Client: The target is human mitochondrial genome maintenance exonuclease 1 (MGME1): VPQNWFPIFNPERSDKPNASDPSVPLKIPLQRNVIPSVTRVLQQTMTKQQVFLLERWKQRMILELGEDGFKEYTSNVFLQGKRFHEALESILSPQETLKERDENLLKSGYIESVQHILKDVSGVRALESAVQHETLNYIGLLDCVAEYQGKLCVIDWKTSEKPKPFIQSTFDNPLQVVAYMGAMNHDTNYSFQVQCGLIVVAYKDGSPAHPHFMDAELCSQYWTKWLLRLEEYTEKKKNQ

The starting minibinder is: SPLEELLKEIEDLLKSVEWLLKEAEELYKKGDPWFALFLARMALDFAEEAARLAEETGNPELIRRAKELIERAKELIEEIERALKK

Predicted starting complex, target first:
Amino acid sequence: VPQNWFPIFNPERSDKPNASDPSVPLKIPLQRNVIPSVTRVLQQTMTKQQVFLLERWKQRMILELGEDGFKEYTSNVFLQGKRFHEALESILSPQETLKERDENLLKSGYIESVQHILKDVSGVRALESAVQHETLNYIGLLDCVAEYQGKLCVIDWKTSEKPKPFIQSTFDNPLQVVAYMGAMNHDTNYSFQVQCGLIVVAYKDGSPAHPHFMDAELCSQYWTKWLLRLEEYTEKKKNQ
Amino acid sequence: SPLEELLKEIEDLLKSVEWLLKEAEELYKKGDPWFALFLARMALDFAEEAARLAEETGNPELIRRAKELIERAKELIEEIERALKK
Repeated sequence: VPQNWFPIFNPERSDKPNASDPSVPLKIPLQRNVIPSVTRVLQQTMTKQQVFLLERWKQRMILELGEDGFKEYTSNVFLQGKRFHEALESILSPQETLKERDENLLKSGYIESVQHILKDVSGVRALESAVQHETLNYIGLLDCVAEYQGKLCVIDWKTSEKPKPFIQSTFDNPLQVVAYMGAMNHDTNYSFQVQCGLIVVAYKDGSPAHPHFMDAELCSQYWTKWLLRLEEYTEKKKNQ
Repeated sequence: SPLEELLKEIEDLLKSVEWLLKEAEELYKKGDPWFALFLARMALDFAEEAARLAEETGNPELIRRAKELIERAKELIEEIERALKK
């Protein structure tokens, strides 16, 4: 149980549309500061089992590909993920037309994979937007806030190379989503809140993406785990 | 010795697989079968690696433990997949 519990939701905020809401999604710039990011907190508080398994996966890949082959593989995975996020931001931005988009970004198995999900996404409120929890002192960069099947969600897009399970997805994907959610709900740059999450796993071969919807109750359960990780991080910093 | 180091690596891998399966089982019980399935599939992959390494050592206890974890992971995956098809 966290010593410094704080609520994930903000009762002073509505998750319902406001007639005066801007028609352009928010994109709050990420500012350099000394407070930790969500991903740094999670990376620095991995259990030794998580660390061991990540290193084991890395060793298997190096054995199969060689060190140079592994470096090229990881660089390509990172590039594909970056291009996927750029394409999604372009597709979801109401300011861009199809003629203004880089057509190579749109020619991707990952984009094909998510088409059926995108049909259910509407009301985009934020894209690639910074969040800061001003009380708990952490920052993040969320992928998207939009309605999915009528529910306003923090949406996180992930890539996967089928058919093998792999470790590039973090062990802590749900914690990442709820950490962004909690920060946004208490960030003065935002006037609304979000109570649901969605993790979408897209596949390189274009197979239908898998959505994972997290309702408010599930998000609250993961929020407690996030607070424990943040508390552990803070304690480690004090002992450094 | 290289053999002692390998035996320790296998032991650590088996413990980490056990940890993953416990996490997956708890998530499944608490209502997140989607993420539970992800962890269970990861556990199976590593349990199969542990079995291959244990076979190289000839250590019957490590082989037995790895095979038990493989079966535990497969049973969990099947149960979760059935639940998700509903």

Consultant: The structures and binding effects here are all model predictions, so experiments might show something different.

Client: The first round edits the binder from L to M at position 39 and E to D at position 49. What happens?

Consultant: The predicted effect is positive, and this becomes the baseline. Both sit in the binder's second helix. The shorter D49 keeps the salt bridges to target R56 and R60, though it stops packing against R56. M39 only grazes target F171, which L39 rests against. These contacts don't explain the gain, and neither edit can be credited alone.

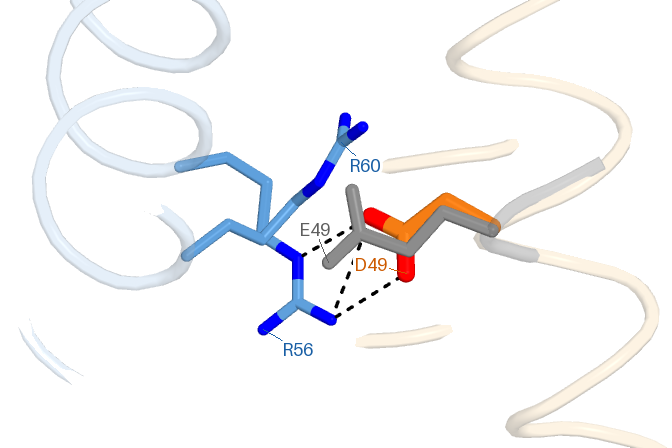
E to D at position 49, with the old side chain in gray, the new one in orange, and target R56 and R60 in blue. In every panel, a dashed line is a polar contact in that particular model; the text follows the consensus of the predictions, so the two can differ.

Client: What about D to Y at position 45?

Consultant: That is expected to reduce affinity, so D45 stays. On the second helix, tyrosine lies against target W57 and P165 but gives up the salt bridge to R60. Other contacts shift both ways, with binder W19 leaving target Q50 and binder S16 gaining a hydrogen bond to target Q49, for example. The charge pairing probably matters more here than added aromatic packing.

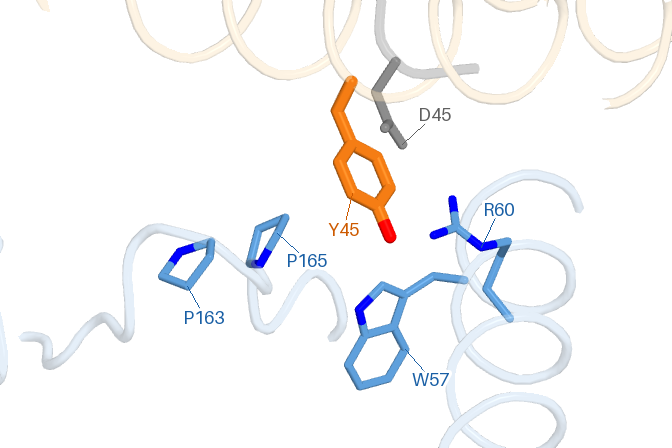
D to Y at position 45, with target W57, R60, P163 and P165.

Client: And F to Y at position 35?

Consultant: Predicted affinity is about the same, and the baseline stands. F35, in the second helix, touches target F171, P174 and H212. Tyrosine keeps the latter two and hydrogen-bonds to the target backbone at T170 and F171, while binder L20 loses contact with F171. The new bonds may only repay the cost of taking a hydroxyl out of water.

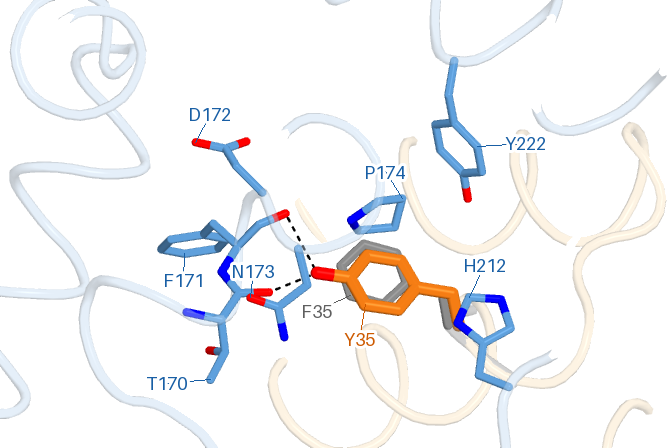
F to Y at position 35, with target residues including T170, F171, P174 and H212.

Client: The next round has E to L at position 9, D to E at position 12 and M to L at position 39.

Consultant: Together they are expected to enhance affinity, and all three carry forward. In the first helix, position 9 trades a salt bridge with target R56 for packing against F52 and R56. E12 touches target F52 as D12 does, and binder S16 now joins them. The restored L39, like M39, only brushes target F171. Better coverage of the hydrophobic F52 ring is a plausible reason, though no edit is isolated.

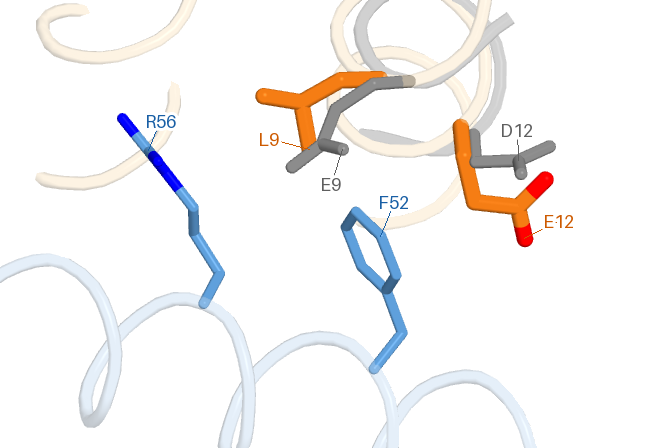
E to L at position 9 and D to E at position 12, with target F52 and R56.

Client: What does Y to L at position 28 do?

Consultant: The predicted effect is neutral, so Y28 remains. Neither side chain makes lasting contact with the target from this first-helix position, which likely explains the indifference.

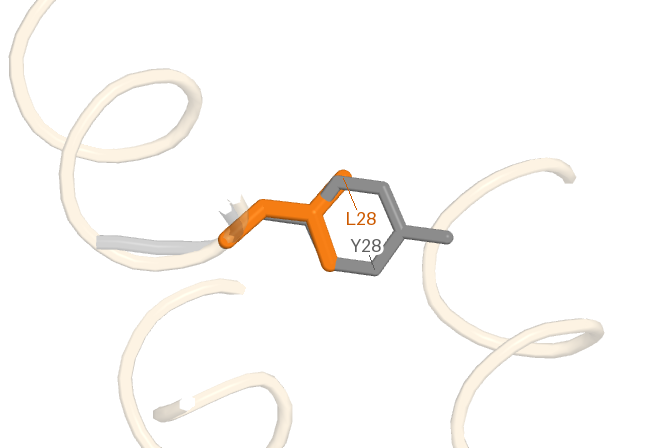
Y to L at position 28, with no target residue close enough to draw.

Client: How about K to M at position 30?

Consultant: Expected affinity hardly moves, and the edit isn't kept. At the end of the first helix, K30 scarcely reaches target Q221. Methionine settles against target L218, Q221, Y222 and K225, with a backbone hydrogen bond to Q221. Binder E26 also pairs with target K225, while binder L9 loses target R56. A fuller set of contacts need not mean stronger predicted binding.

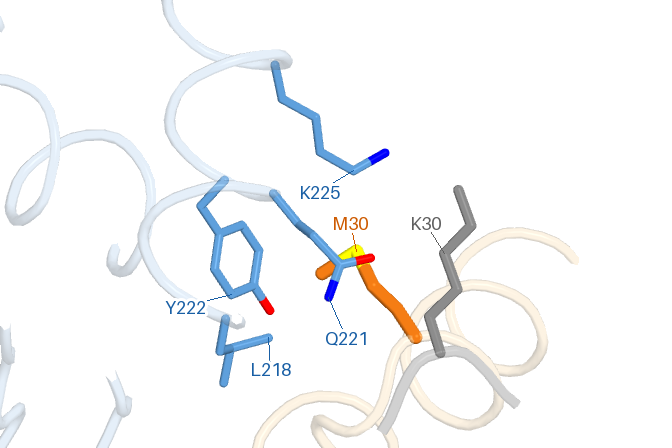
K to M at position 30, with target L218, Q221, Y222 and K225.

Client: Then K to E at position 15 with F to W at position 38?

Consultant: No real change is predicted, so the baseline holds. Position 15, in the first helix, has no stable target contact either way. In the second helix, the larger ring at 38 keeps target T170 and exchanges F166 for P165. Binder S16 gains target Q49, but binder L9 and W34 lose target R56 and H210, respectively. It looks like an even trade.

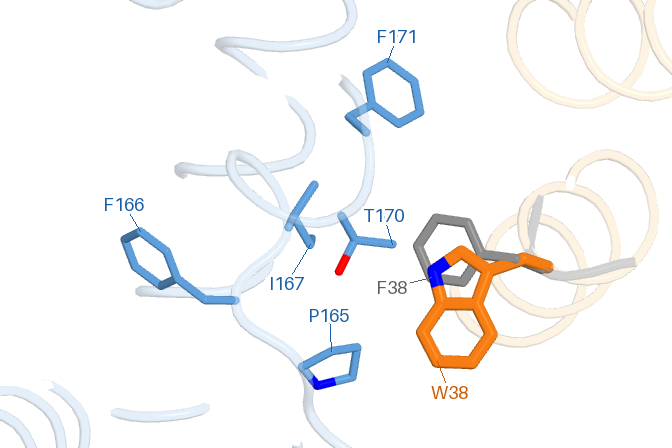
F to W at position 38, with target residues including P165, F166 and T170.

Client: What about F to M at position 38?

Consultant: Again the predicted effect is neutral, and F38 stays. Methionine loses the ring's contacts with target F166 and T170, although binder M42 picks up T170 and binder W19 picks up target L53. Either those compensate, or the ring contributes little.

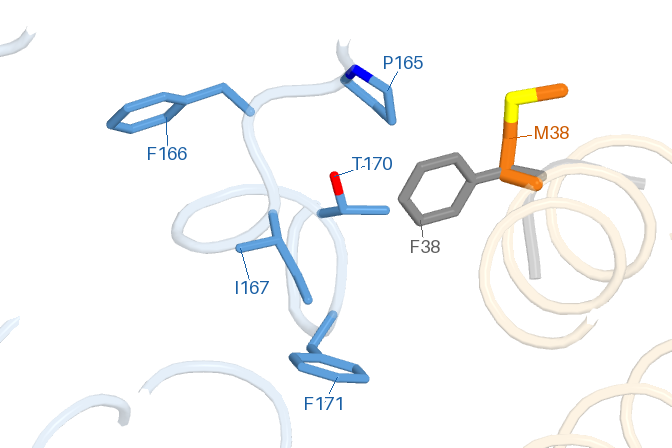
F to M at position 38, with target residues including F166 and T170.

Client: Now take L to K at position 3, K to M at position 30 and F to W at position 38.

Consultant: The predicted effect is slightly positive, making this the new baseline. Position 3, early in the first helix, has no steady target partner before or after. M30 again nestles against target Q221, Y222 and K225, and binder E26 again forms a salt bridge with K225. W38 keeps target T170 but loses F166. The edits at 30 and 38 appear in earlier neutral rounds, and the one at 3 is never tried alone, so the source of this small gain is unclear.

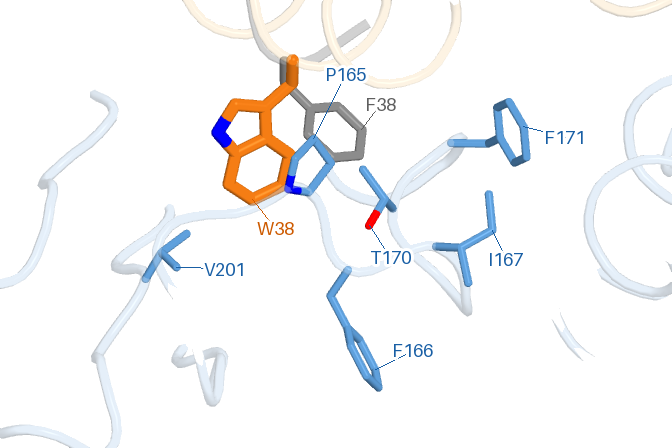
F to W at position 38, with target residues including F166, I167, T170 and F171.

Client: What comes of F to H at position 35?

Consultant: Modelled affinity is essentially unchanged, so F35 is retained. Histidine preserves the packing against target P174 and adds a hydrogen bond to the backbone of target T170. Losses elsewhere, including the salt bridge from binder E26 to target K225, may offset that.

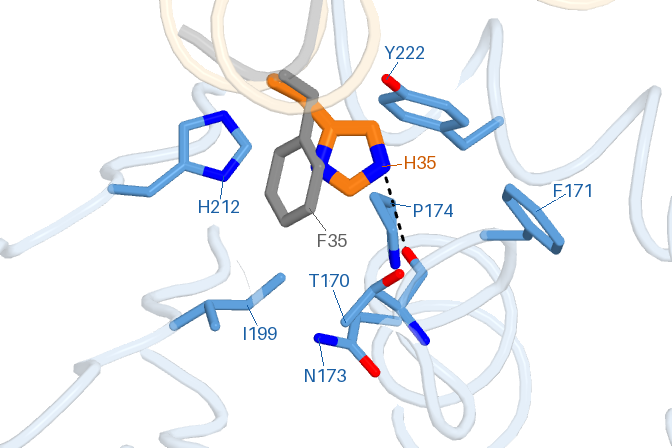
F to H at position 35, with target residues including T170, P174 and H212.

Client: And K to E at position 15, E to M at position 23 and F to Y at position 35?

Consultant: This round is predicted to be neutral, and nothing carries forward. Neither first-helix position, 15 or 23, engages the target steadily before or after. Y35 still leans on target P174 and adds a hydrogen bond to N173, while binder F46 loses target W57. Once more, a polar ring at 35 brings no evident benefit.

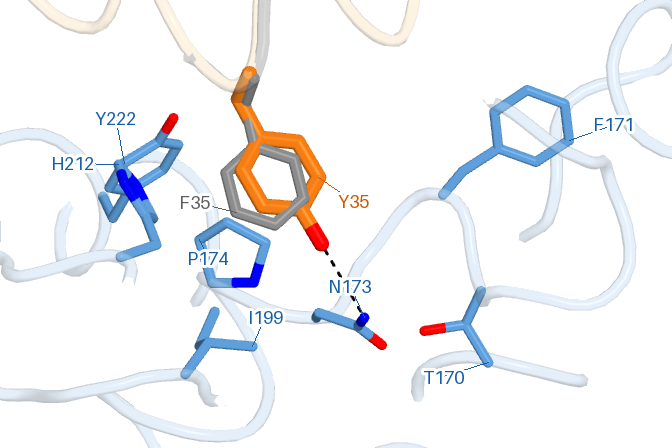
F to Y at position 35, with target residues including N173 and P174.

Client: Suppose it's K to E at position 15, D to N at position 32 and F to Y at position 35.

Consultant: That combination is expected to reduce affinity slightly, leaving the baseline as it is. In the loop between the helices, N32 keeps aspartate's hydrogen bonds to target H212 and Y222, but its packing shifts from L218 to H212. Y35 bonds to target N173 and packs more widely, E15 stays out of contact, and binder M30 loses its hydrogen bond to target Q221. The edits at 15 and 35 also appear in the previous, neutral round, so suspicion falls on losing the charged D32, though position 23 differs too.

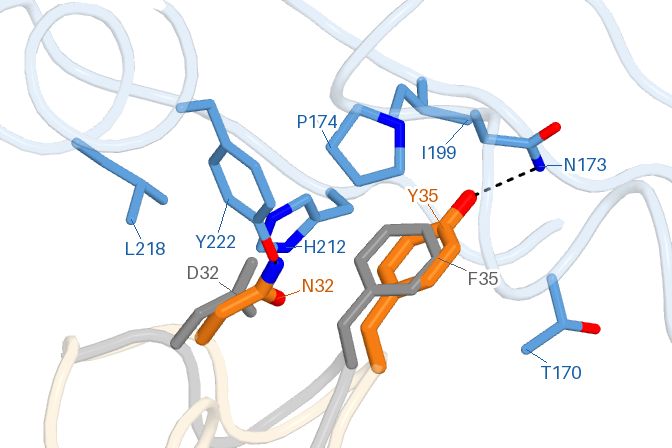
F to Y at position 35 and D to N at position 32, with target residues including N173, H212, L218 and Y222.

Client: What does K to E at position 15 do alone?

Consultant: It leaves predicted affinity about level, and K15 stays. Neither residue holds a target contact, so the charge reversal probably goes unfelt at the interface.

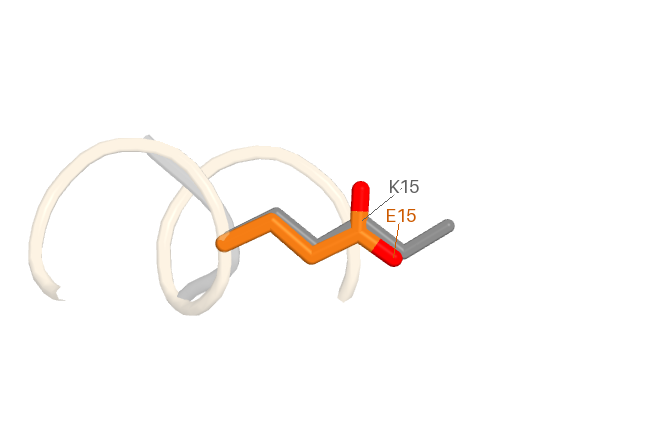
K to E at position 15, with no target residue near enough to show.

Client: How about E to W at position 12, W to Y at position 19 and F to L at position 46?

Consultant: The predicted effect is strongly negative, and none is kept. In the first helix, W12 retains target F52 and adds K48, while Y19 gains a hydrogen bond to target T47 but loses L53. In the second helix, F46 spans target L53, R56, W57 and I167, whereas leucine reaches only L53. Binder L20 also comes away from L53. Smaller side chains at 19 and 46 plausibly loosen this hydrophobic patch, but the blame can't be divided among the three edits.

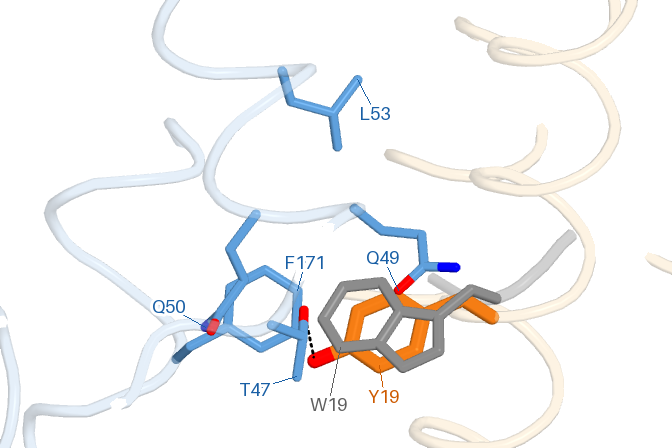
W to Y at position 19, with target T47, Q49, Q50, L53 and F171.

Client: Which design is best overall?

Consultant: The baseline from round nine, whose predicted affinity is far better than the starting design's: SPKEELLKLIEELLKSVEWLLKEAEELYKMGDPWFALWLARMALDFAEDAARLAEETGNPELIRRAKELIERAKELIEEIERALKK

Its interface is modelled with confidence. It carries L to K at position 3, E to L at position 9, D to E at position 12, K to M at position 30, F to W at position 38 and E to D at position 49.

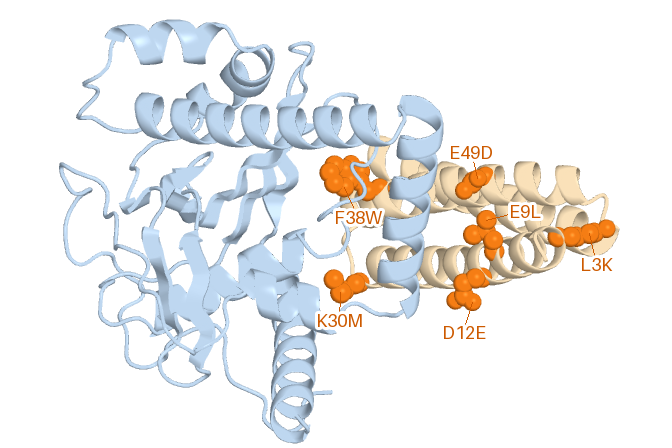
The final complex, with the target in pale blue, the binder in pale orange and side chains that differ from the start as orange spheres.

Client: So what does this target want from a binder?

Consultant: The predictions favor hydrophobic coverage of target F52, L53, W57, I167 and F171, supplied by the binder's large aromatics W19 and F46, along with L9, L13, L20 and M42. Beside that patch, they favor acidic side chains at binder positions 45 and 49, both pairing with target R60, and 49 with R56 as well. Binder D32 appears to suit target H212 and Y222, with binder M30 and E26 meeting target K225 nearby.

Binder position 35 accepts each ring tried against target P174, position 38 tolerates an aromatic or methionine, and positions 15 and 28 seem to matter little. The predictions argue against trading the acid at 45 for an aromatic, against shrinking 19 and 46 while enlarging 12, and, more tentatively, against neutralizing 32.